Side-chain substitutions in a minibinder against a BON domain protein

The target is a BON domain-containing protein from Motilibacter, possibly a single domain of it.

Target sequence: MSNWLTTARGNLVNLEQCVSIYVEQVPSDGAWGLRAEVVAGPANTVLGLGRFADEASARLALDAVRKRVAGLTSAHLDLRDEPSNW

Starting minibinder: SEEEKGFNLPARITSMGELTNLAKSLAKNNFSPETAARFISEIDEIAAAFKKAVADYKSGKISVAEAKAAMDKSNSKLVELIKEILKEAEALQ

Predicted starting complex, target first:
């Protein structure tokens, strides 16, 4: 079964092609990013999967990813941001 | 003000949008339609309270401190609900 995630911006990322998936605080504004490192030639590329207001939210999203990759939950994860109604 | 320094409204809105969609995706994909509908109703109630706080802040009806408190409360409720959804989903596997 394919392990896909829809990012906050609506892009699809294949979780099976990620070298690592992690949480990191963004220095410029203090938000918490869920990020993935993927191989993209001689150097890896970092993709933003989602952006959260606090560490707890970001780590919860990472936990959801961990469970999906481990087969503990069904279907792909969807982090799409739909700001038009907020 | 010190309250405004910690009040990143765009990040809070984006974060709630992402968490709301994550929760709904988990509910829809891991549960029966009836159970998913119950979770979605709870998610929508939390999101509505958050949206009201945003609207009240933008219109000047509440202070930064009041808005932050209401948004933090809604965020905490949603985080706890997602934890419940994840735990229940895992139990079904």
């Amino acid at each position: 079964m394919s392990n896909w995630l829809t990012t906050a911006r609506g892009n699809l990322v294949n979780l099976e092609q990620c070298v690592s998936i992690y949480v990191e605080q963004v220095p410029s504004d203090g938000a918490w990013g869920l990020r993935a490192e993927v191989v993209a030639g001689p150097a890896n590329t970092v993709l933003g999967l989602g952006r959260f207001a606090d560490e707890a939210s970001a780590r919860l999203a990472l936990d959801a990813v961990r469970k999906r990759v481990a087969g503990l939950t069904s279907a792909h994860l969807d982090l799409r941001d739909e700001p038009s109604n907020w | 003000s010190e309250e405004e320094k910690g009040f990143n409204l765009p990040a809070r809105i984006t974060s709630m949008g992402e968490l709301t969609n994550l929760a709904k995706s988990l509910a829809k994909n891991n549960f029966s339609p009836e159970t998913a509908a119950r979770f979605i109703s709870e998610i929508d109630e939390i999101a509505a309270a958050f949206k009201k706080a945003v609207a009240d802040y933008k219109s000047g009806k509440i202070s930064v401190a009041e808005a932050k408190a209401a948004m933090d409360k809604s965020n905490s409720k949603l985080v706890e609900l997602i934890k419940e959804i994840l735990k229940e989903a895992e139990a079904l596997q």

All structures and binding outcomes here are computed, and none has been tested by experiment.

Round 1 introduces E18I+N29D, which ranks above the starting design for predicted binding. Both positions lie in the binder's second helix. Glu18 rests against the target's Ala8, Gly50, Arg51 and Phe52, hydrogen-bonding to the Arg51 backbone. Isoleucine gives up that bond but keeps the packing and extends it to the target's Leu79 and Asp81, plausibly suiting this partly nonpolar site. Asp29 stays against the target's Ala75 and adds a hydrogen bond to its His76 backbone, while the binder's Gln93 loses one to target Ser74. The credit cannot be divided, and the pair becomes the incumbent.

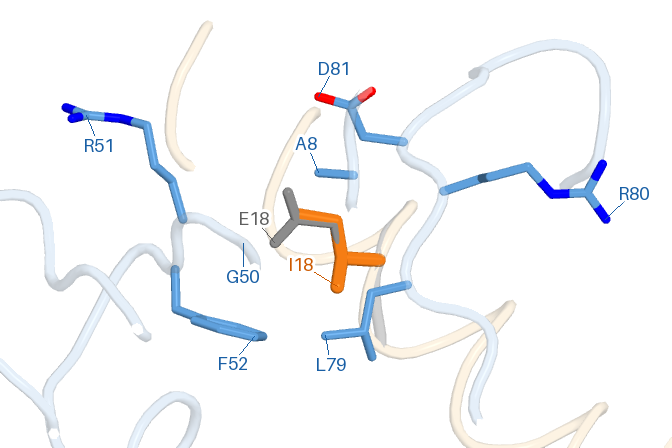
E18I beside the target's Gly50, Arg51, Phe52 and Leu79, with the old side chain gray, the new one orange and target residues blue. Dashes in these pictures mark polar contacts in a single prediction; the text goes by what most predictions agree on, which may be fewer bonds.

In round 2, L19E+K83N is expected to weaken binding greatly. The binder's Leu19 lies against the target's Phe52 and Ser57, whereas its Lys83, in the fourth helix, only grazes target Leu60. The variant cannot be placed reliably, so its contacts are unknown. Burying a carboxylate beside an aromatic ring is a likely cost, though neither substitution is tested alone. The incumbent stays.

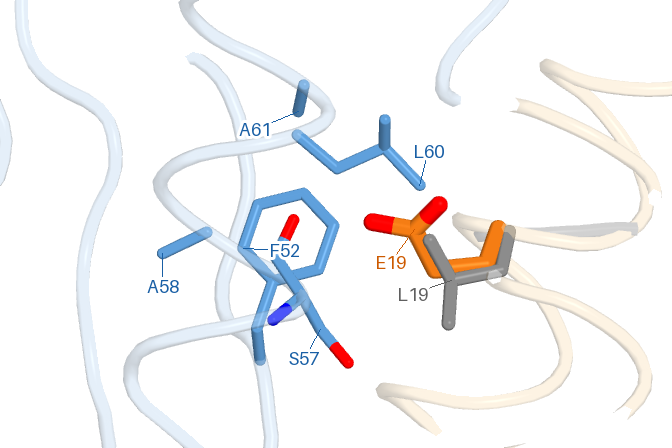
L19E, laid onto the earlier design's pose, near the target's Phe52, Ser57 and Ala61.

With A11L in round 3, the modelled grip on the target tightens. Ala11, in the binder's second helix, hardly reaches the target's Ala53. Leucine settles against that residue and against Ala31, Arg51 and Phe52 on the target's strands, apparently covering surface that a methyl group leaves open. A11L joins the incumbent.

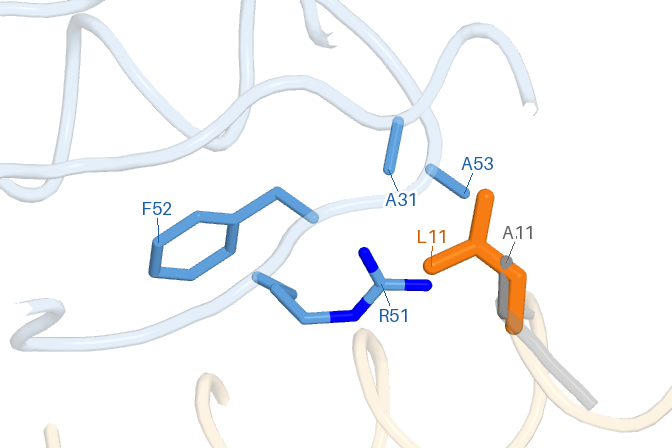
A11L with the target's Ala31, Arg51, Phe52 and Ala53.

For D29Q+N75H in round 4, the prediction is that binding goes down. Gln29 preserves the bond to the target's His76 backbone. In the binder's fourth helix, however, Asn75 hydrogen-bonds to the target's Asp54 and Ser57, and histidine retains only Ser57. The binder's Asn21 and Ser25 also lose packing against the target's Asp78 and Leu77, respectively. Either substitution could be responsible, and neither is kept.

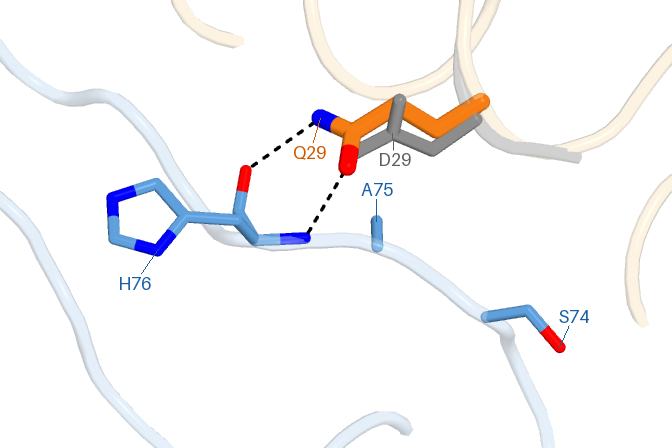
D29Q beside the target's Ser74, Ala75 and His76.

Benchmarked against the incumbent, T14S in round 5 ranks about equally for predicted binding. Serine, like threonine, touches and hydrogen-bonds to the target's Asp81, suggesting that the hydroxyl matters more than the methyl group. The binder keeps Thr14.

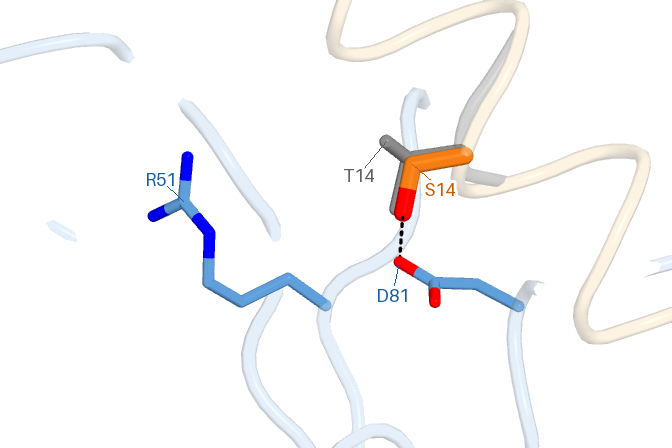
T14S with the target's Arg51 and Asp81.

In round 6, I82T is expected to leave binding essentially unchanged. Both side chains reach from the binder's fourth helix to Leu60 on the target's helix. Threonine is also beta-branched, which may let it maintain the contact despite its polarity. Ile82 remains.

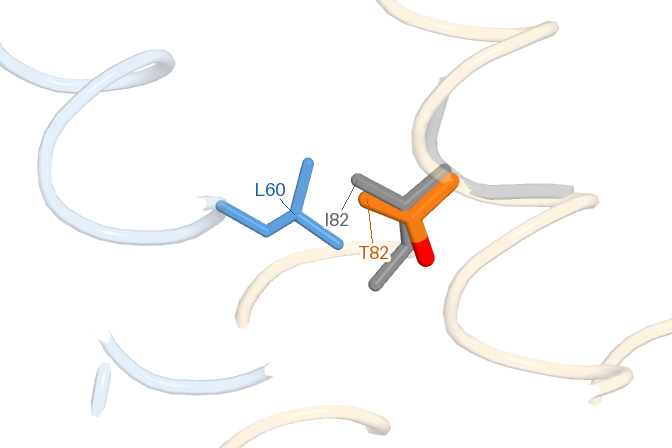
I82T against the target's Leu60.

With S15W+G17L in round 7, the modelled grip loosens sharply. The binder's Ser15 fits against the target's Phe52 and Ala53 and bonds to the Ala53 backbone, while its Gly17 just brushes the target's Arg80 and Trp86. No dependable arrangement emerges for the variant. An indole may be too bulky for the serine's place, but the leucine could also contribute. Both are discarded.

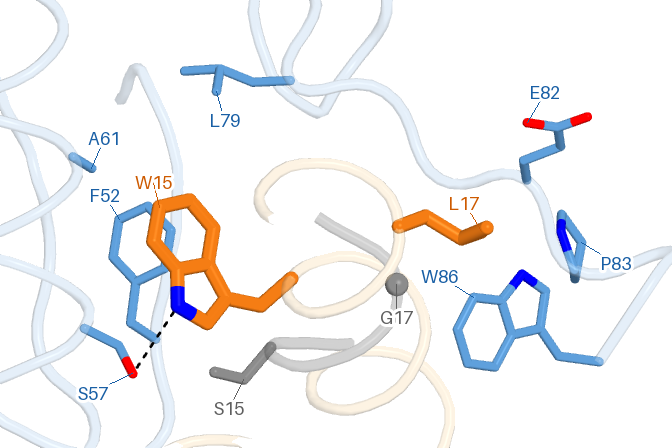
S15W+G17L with the target's Phe52, Ser57, Leu79 and Trp86.

The computed call for D29N+E90R in round 8 is that binding falls steeply. Asn29 loses the bond to the target's His76 backbone, although its own backbone now bonds to target Ser74. Glu90, in the binder's fourth helix, forms a salt bridge with the target's Lys67, whereas arginine keeps only the packing against target Leu72. Removing both acidic groups plausibly costs both polar anchors, in unknown shares. The incumbent stands.

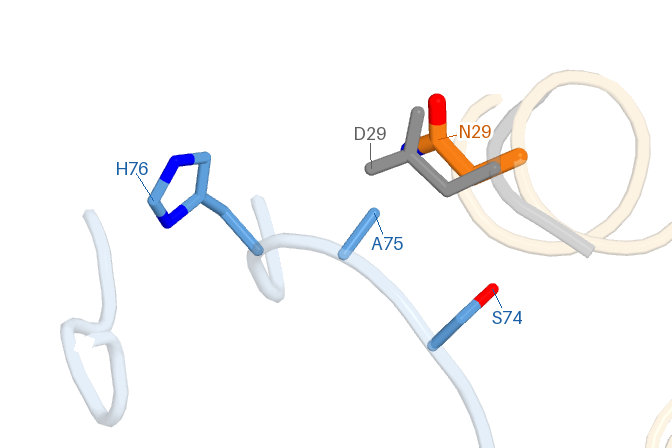
D29N near the target's Ser74, Ala75 and His76.

In round 9, I18P+K51E ranks below the incumbent for predicted binding. Pro18 no longer reaches the target's Ala8, Gly50 or Arg51, and proline lacks the amide hydrogen that supports a helix. In the binder's third helix, Glu51 fails to sustain lysine's contact with the target's Trp86. The binder shifts, and its Leu11 leaves the target's strands. The damage therefore seems to spread beyond the substituted positions, and the pair is dropped.

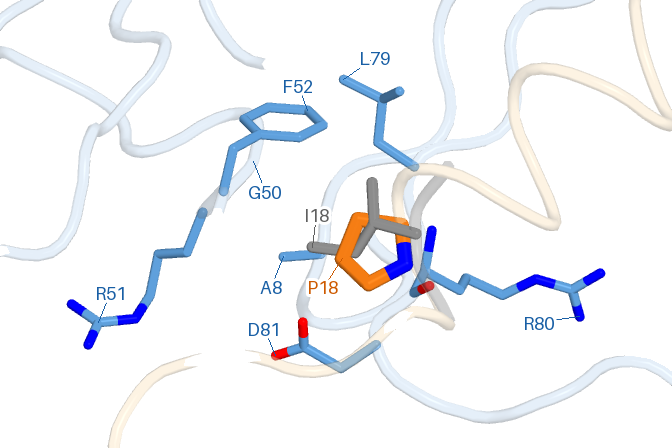
I18P among the target's Ala8, Gly50, Arg51, Phe52 and Leu79.

G17M, in round 10, is expected to make little difference to binding. Where glycine scarcely meets the target, methionine lies along its Asp81, Glu82, Pro83 and Trp86. The added contact brings no evident benefit, perhaps because this loop is partly acidic and flexible. Gly17 is retained.

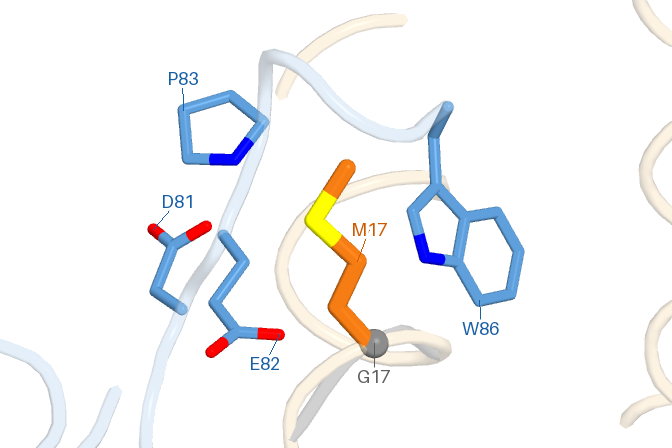
G17M alongside the target's Asp81, Glu82, Pro83 and Trp86.

With L19K+S25R in round 11, the predicted grip loosens. Lys19 still meets the target's Phe52 and gains a hydrogen bond to its Ser57, but brings charge into a leucine's place. Arg25 trades serine's packing on target Leu77 and bond to the Asp78 backbone for a salt bridge with Asp78, close to the like charge of target Arg80. The binder's Ile18 also loses much of its packing. The new polar bonds seem not to repay these costs, and the incumbent holds.

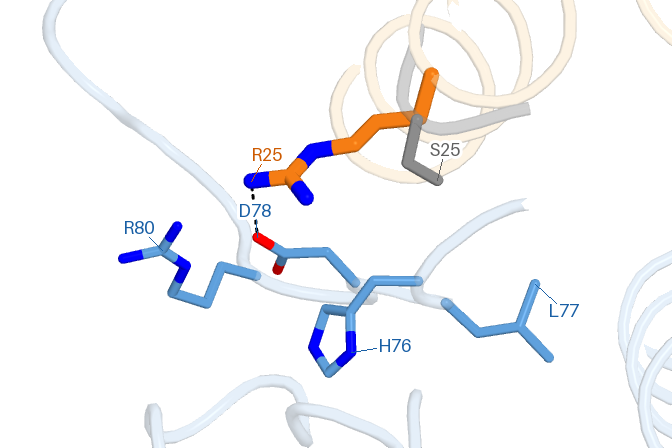
S25R near the target's Leu77, Asp78 and Arg80.

For S15E+Q93E in round 12, computed binding is about flat. Glu15 keeps serine's contacts and adds hydrogen bonds to the target's Ser57 and Asp54 backbone, but approaches the negative charge of Asp54, which loses its bond to the binder's Asn75. At the binder's C-terminus, Glu93 stays on target Leu72 without glutamine's bond to Ser74. Gains and losses may cancel, and neither substitution is adopted.

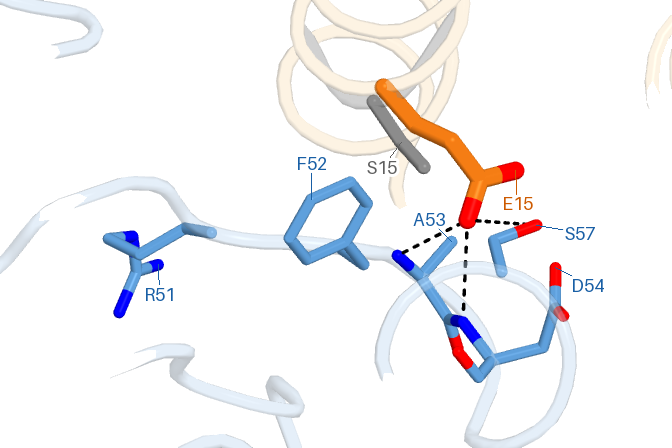
S15E with the target's Phe52, Ala53, Asp54 and Ser57.

Set against the incumbent, L26F in round 13 ranks lower for predicted binding. Leu26, in the binder's second helix, packs against the target's Leu77, while phenylalanine meets its Thr73 and Ala75 instead. Farther along that helix, Thr14 loses packing on target Asp81, and Ile18 on target Ala8 and Gly50. The rigid ring probably changes how the helix sits, in a way that new contacts elsewhere do not offset. Leu26 stays.

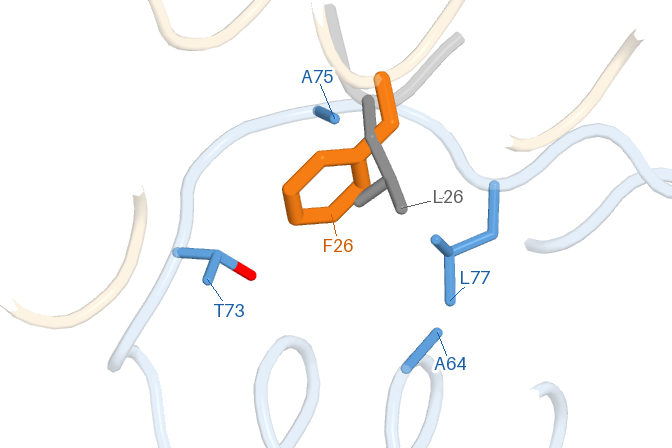
L26F among the target's Thr73, Ala75 and Leu77.

In round 14, L86I is expected to leave binding much as it is. Either isomer packs from the binder's fourth helix onto the target's Ala64, so this nonpolar contact appears indifferent to the branching. The incumbent keeps Leu86.

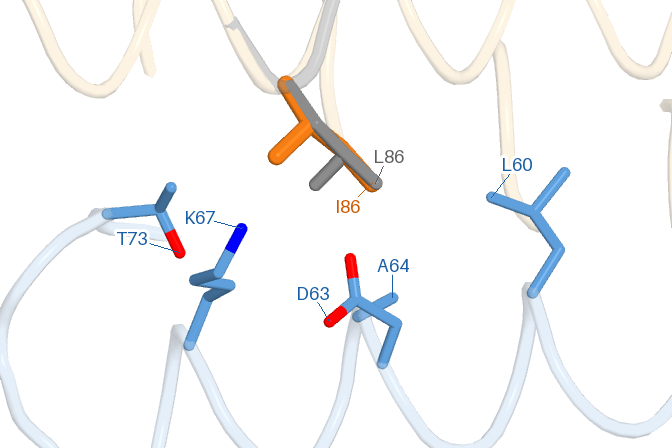
L86I near the target's Leu60, Ala64 and Lys67.

With I18Y in round 15, the modelled grip loosens greatly. Tyrosine touches everything isoleucine does, plus the target's Arg80. Yet the binder's Leu22 and Ser25 lose their hydrogen bonds to the target's Asp78 backbone, and Ser25 leaves target Leu77. The larger ring may wedge the helix away from this loop. Ile18 remains.

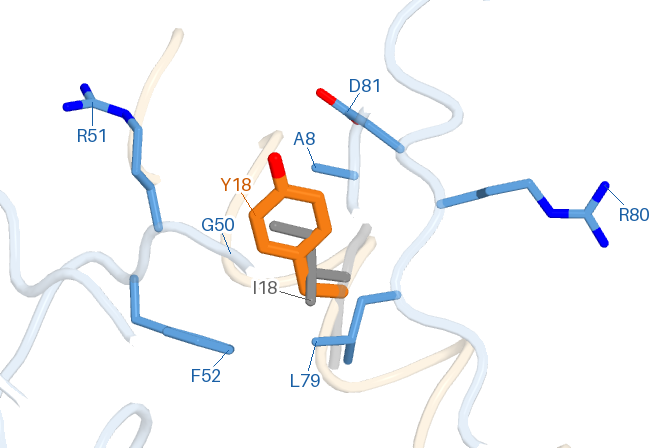
I18Y among the target's Arg51, Phe52, Leu79 and Arg80.

The prediction for Q93S in round 16 is that binding stays roughly level. Glutamine packs against the target's Leu72 and bonds to its Ser74, while serine bonds to the Leu72 backbone instead. As in round 12, the binder's terminus seems tolerant of change. Gln93 is kept.

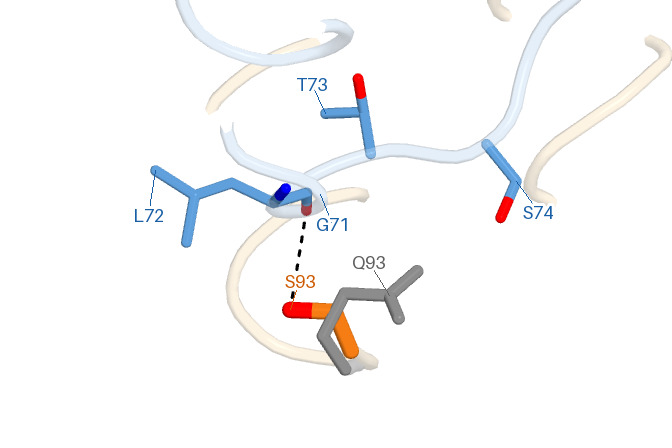
Q93S beside the target's Leu72, Thr73 and Ser74.

In round 17, E90K ranks below the incumbent for predicted binding. Lysine forfeits the salt bridge with the target's Lys67 and makes only glancing contact with its Leu72. Together with the arginine of round 8, this suggests that the site prefers a negative charge. Glu90 stays.

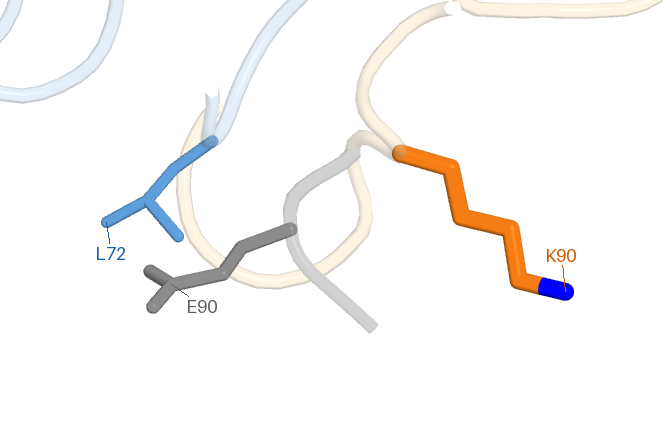
E90K near the target's Leu72, with the old binder laid onto the new pose.

The best design overall is the incumbent from round 3, A11L+E18I+N29D. Its modelled interface is confident, and it ranks far above the start for predicted binding.

Final minibinder: SEEEKGFNLPLRITSMGILTNLAKSLAKDNFSPETAARFISEIDEIAAAFKKAVADYKSGKISVAEAKAAMDKSNSKLVELIKEILKEAEALQ

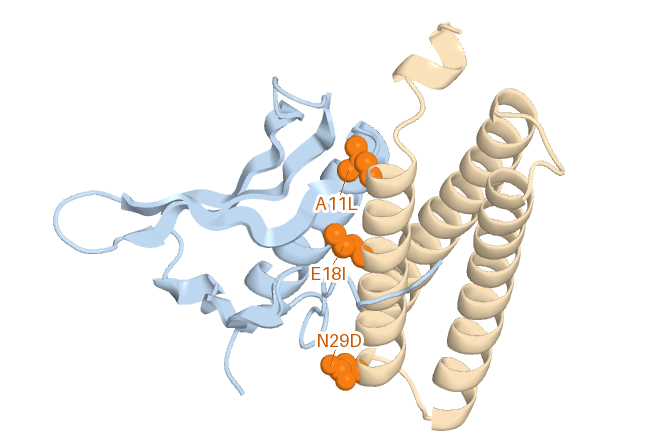
The whole final complex, with the target pale blue, the binder pale orange and side chains that differ from the start as orange spheres.

The predictions favor a binder whose second helix presents medium-sized aliphatic side chains: Leu11, Ile18 and Leu19 around the target's Phe52, Leu22 against its Ala61, Ala64 and Leu79, and Leu26 against its Leu77. They also favor preserving the hydrogen bonds from the binder's Leu22 and Ser25 to the target's Asp78 backbone, and an acidic residue at binder position 90 facing target Lys67. The binder's Asp29 and Asn75 appear useful as polar anchors, although neither is tested alone. Binder positions 14, 82, 86 and 93 accept modest changes, and position 17 accepts methionine, all without predicted gain.

The clearest things to avoid in the binder are tyrosine at 18, phenylalanine at 26 and positive charge at 90. Paired substitutions also cast suspicion on charge at 19, tryptophan at 15, proline at 18 and arginine at 25. In these models, added contact seems most useful where it fills open nonpolar surface and leaves the second helix seated as before.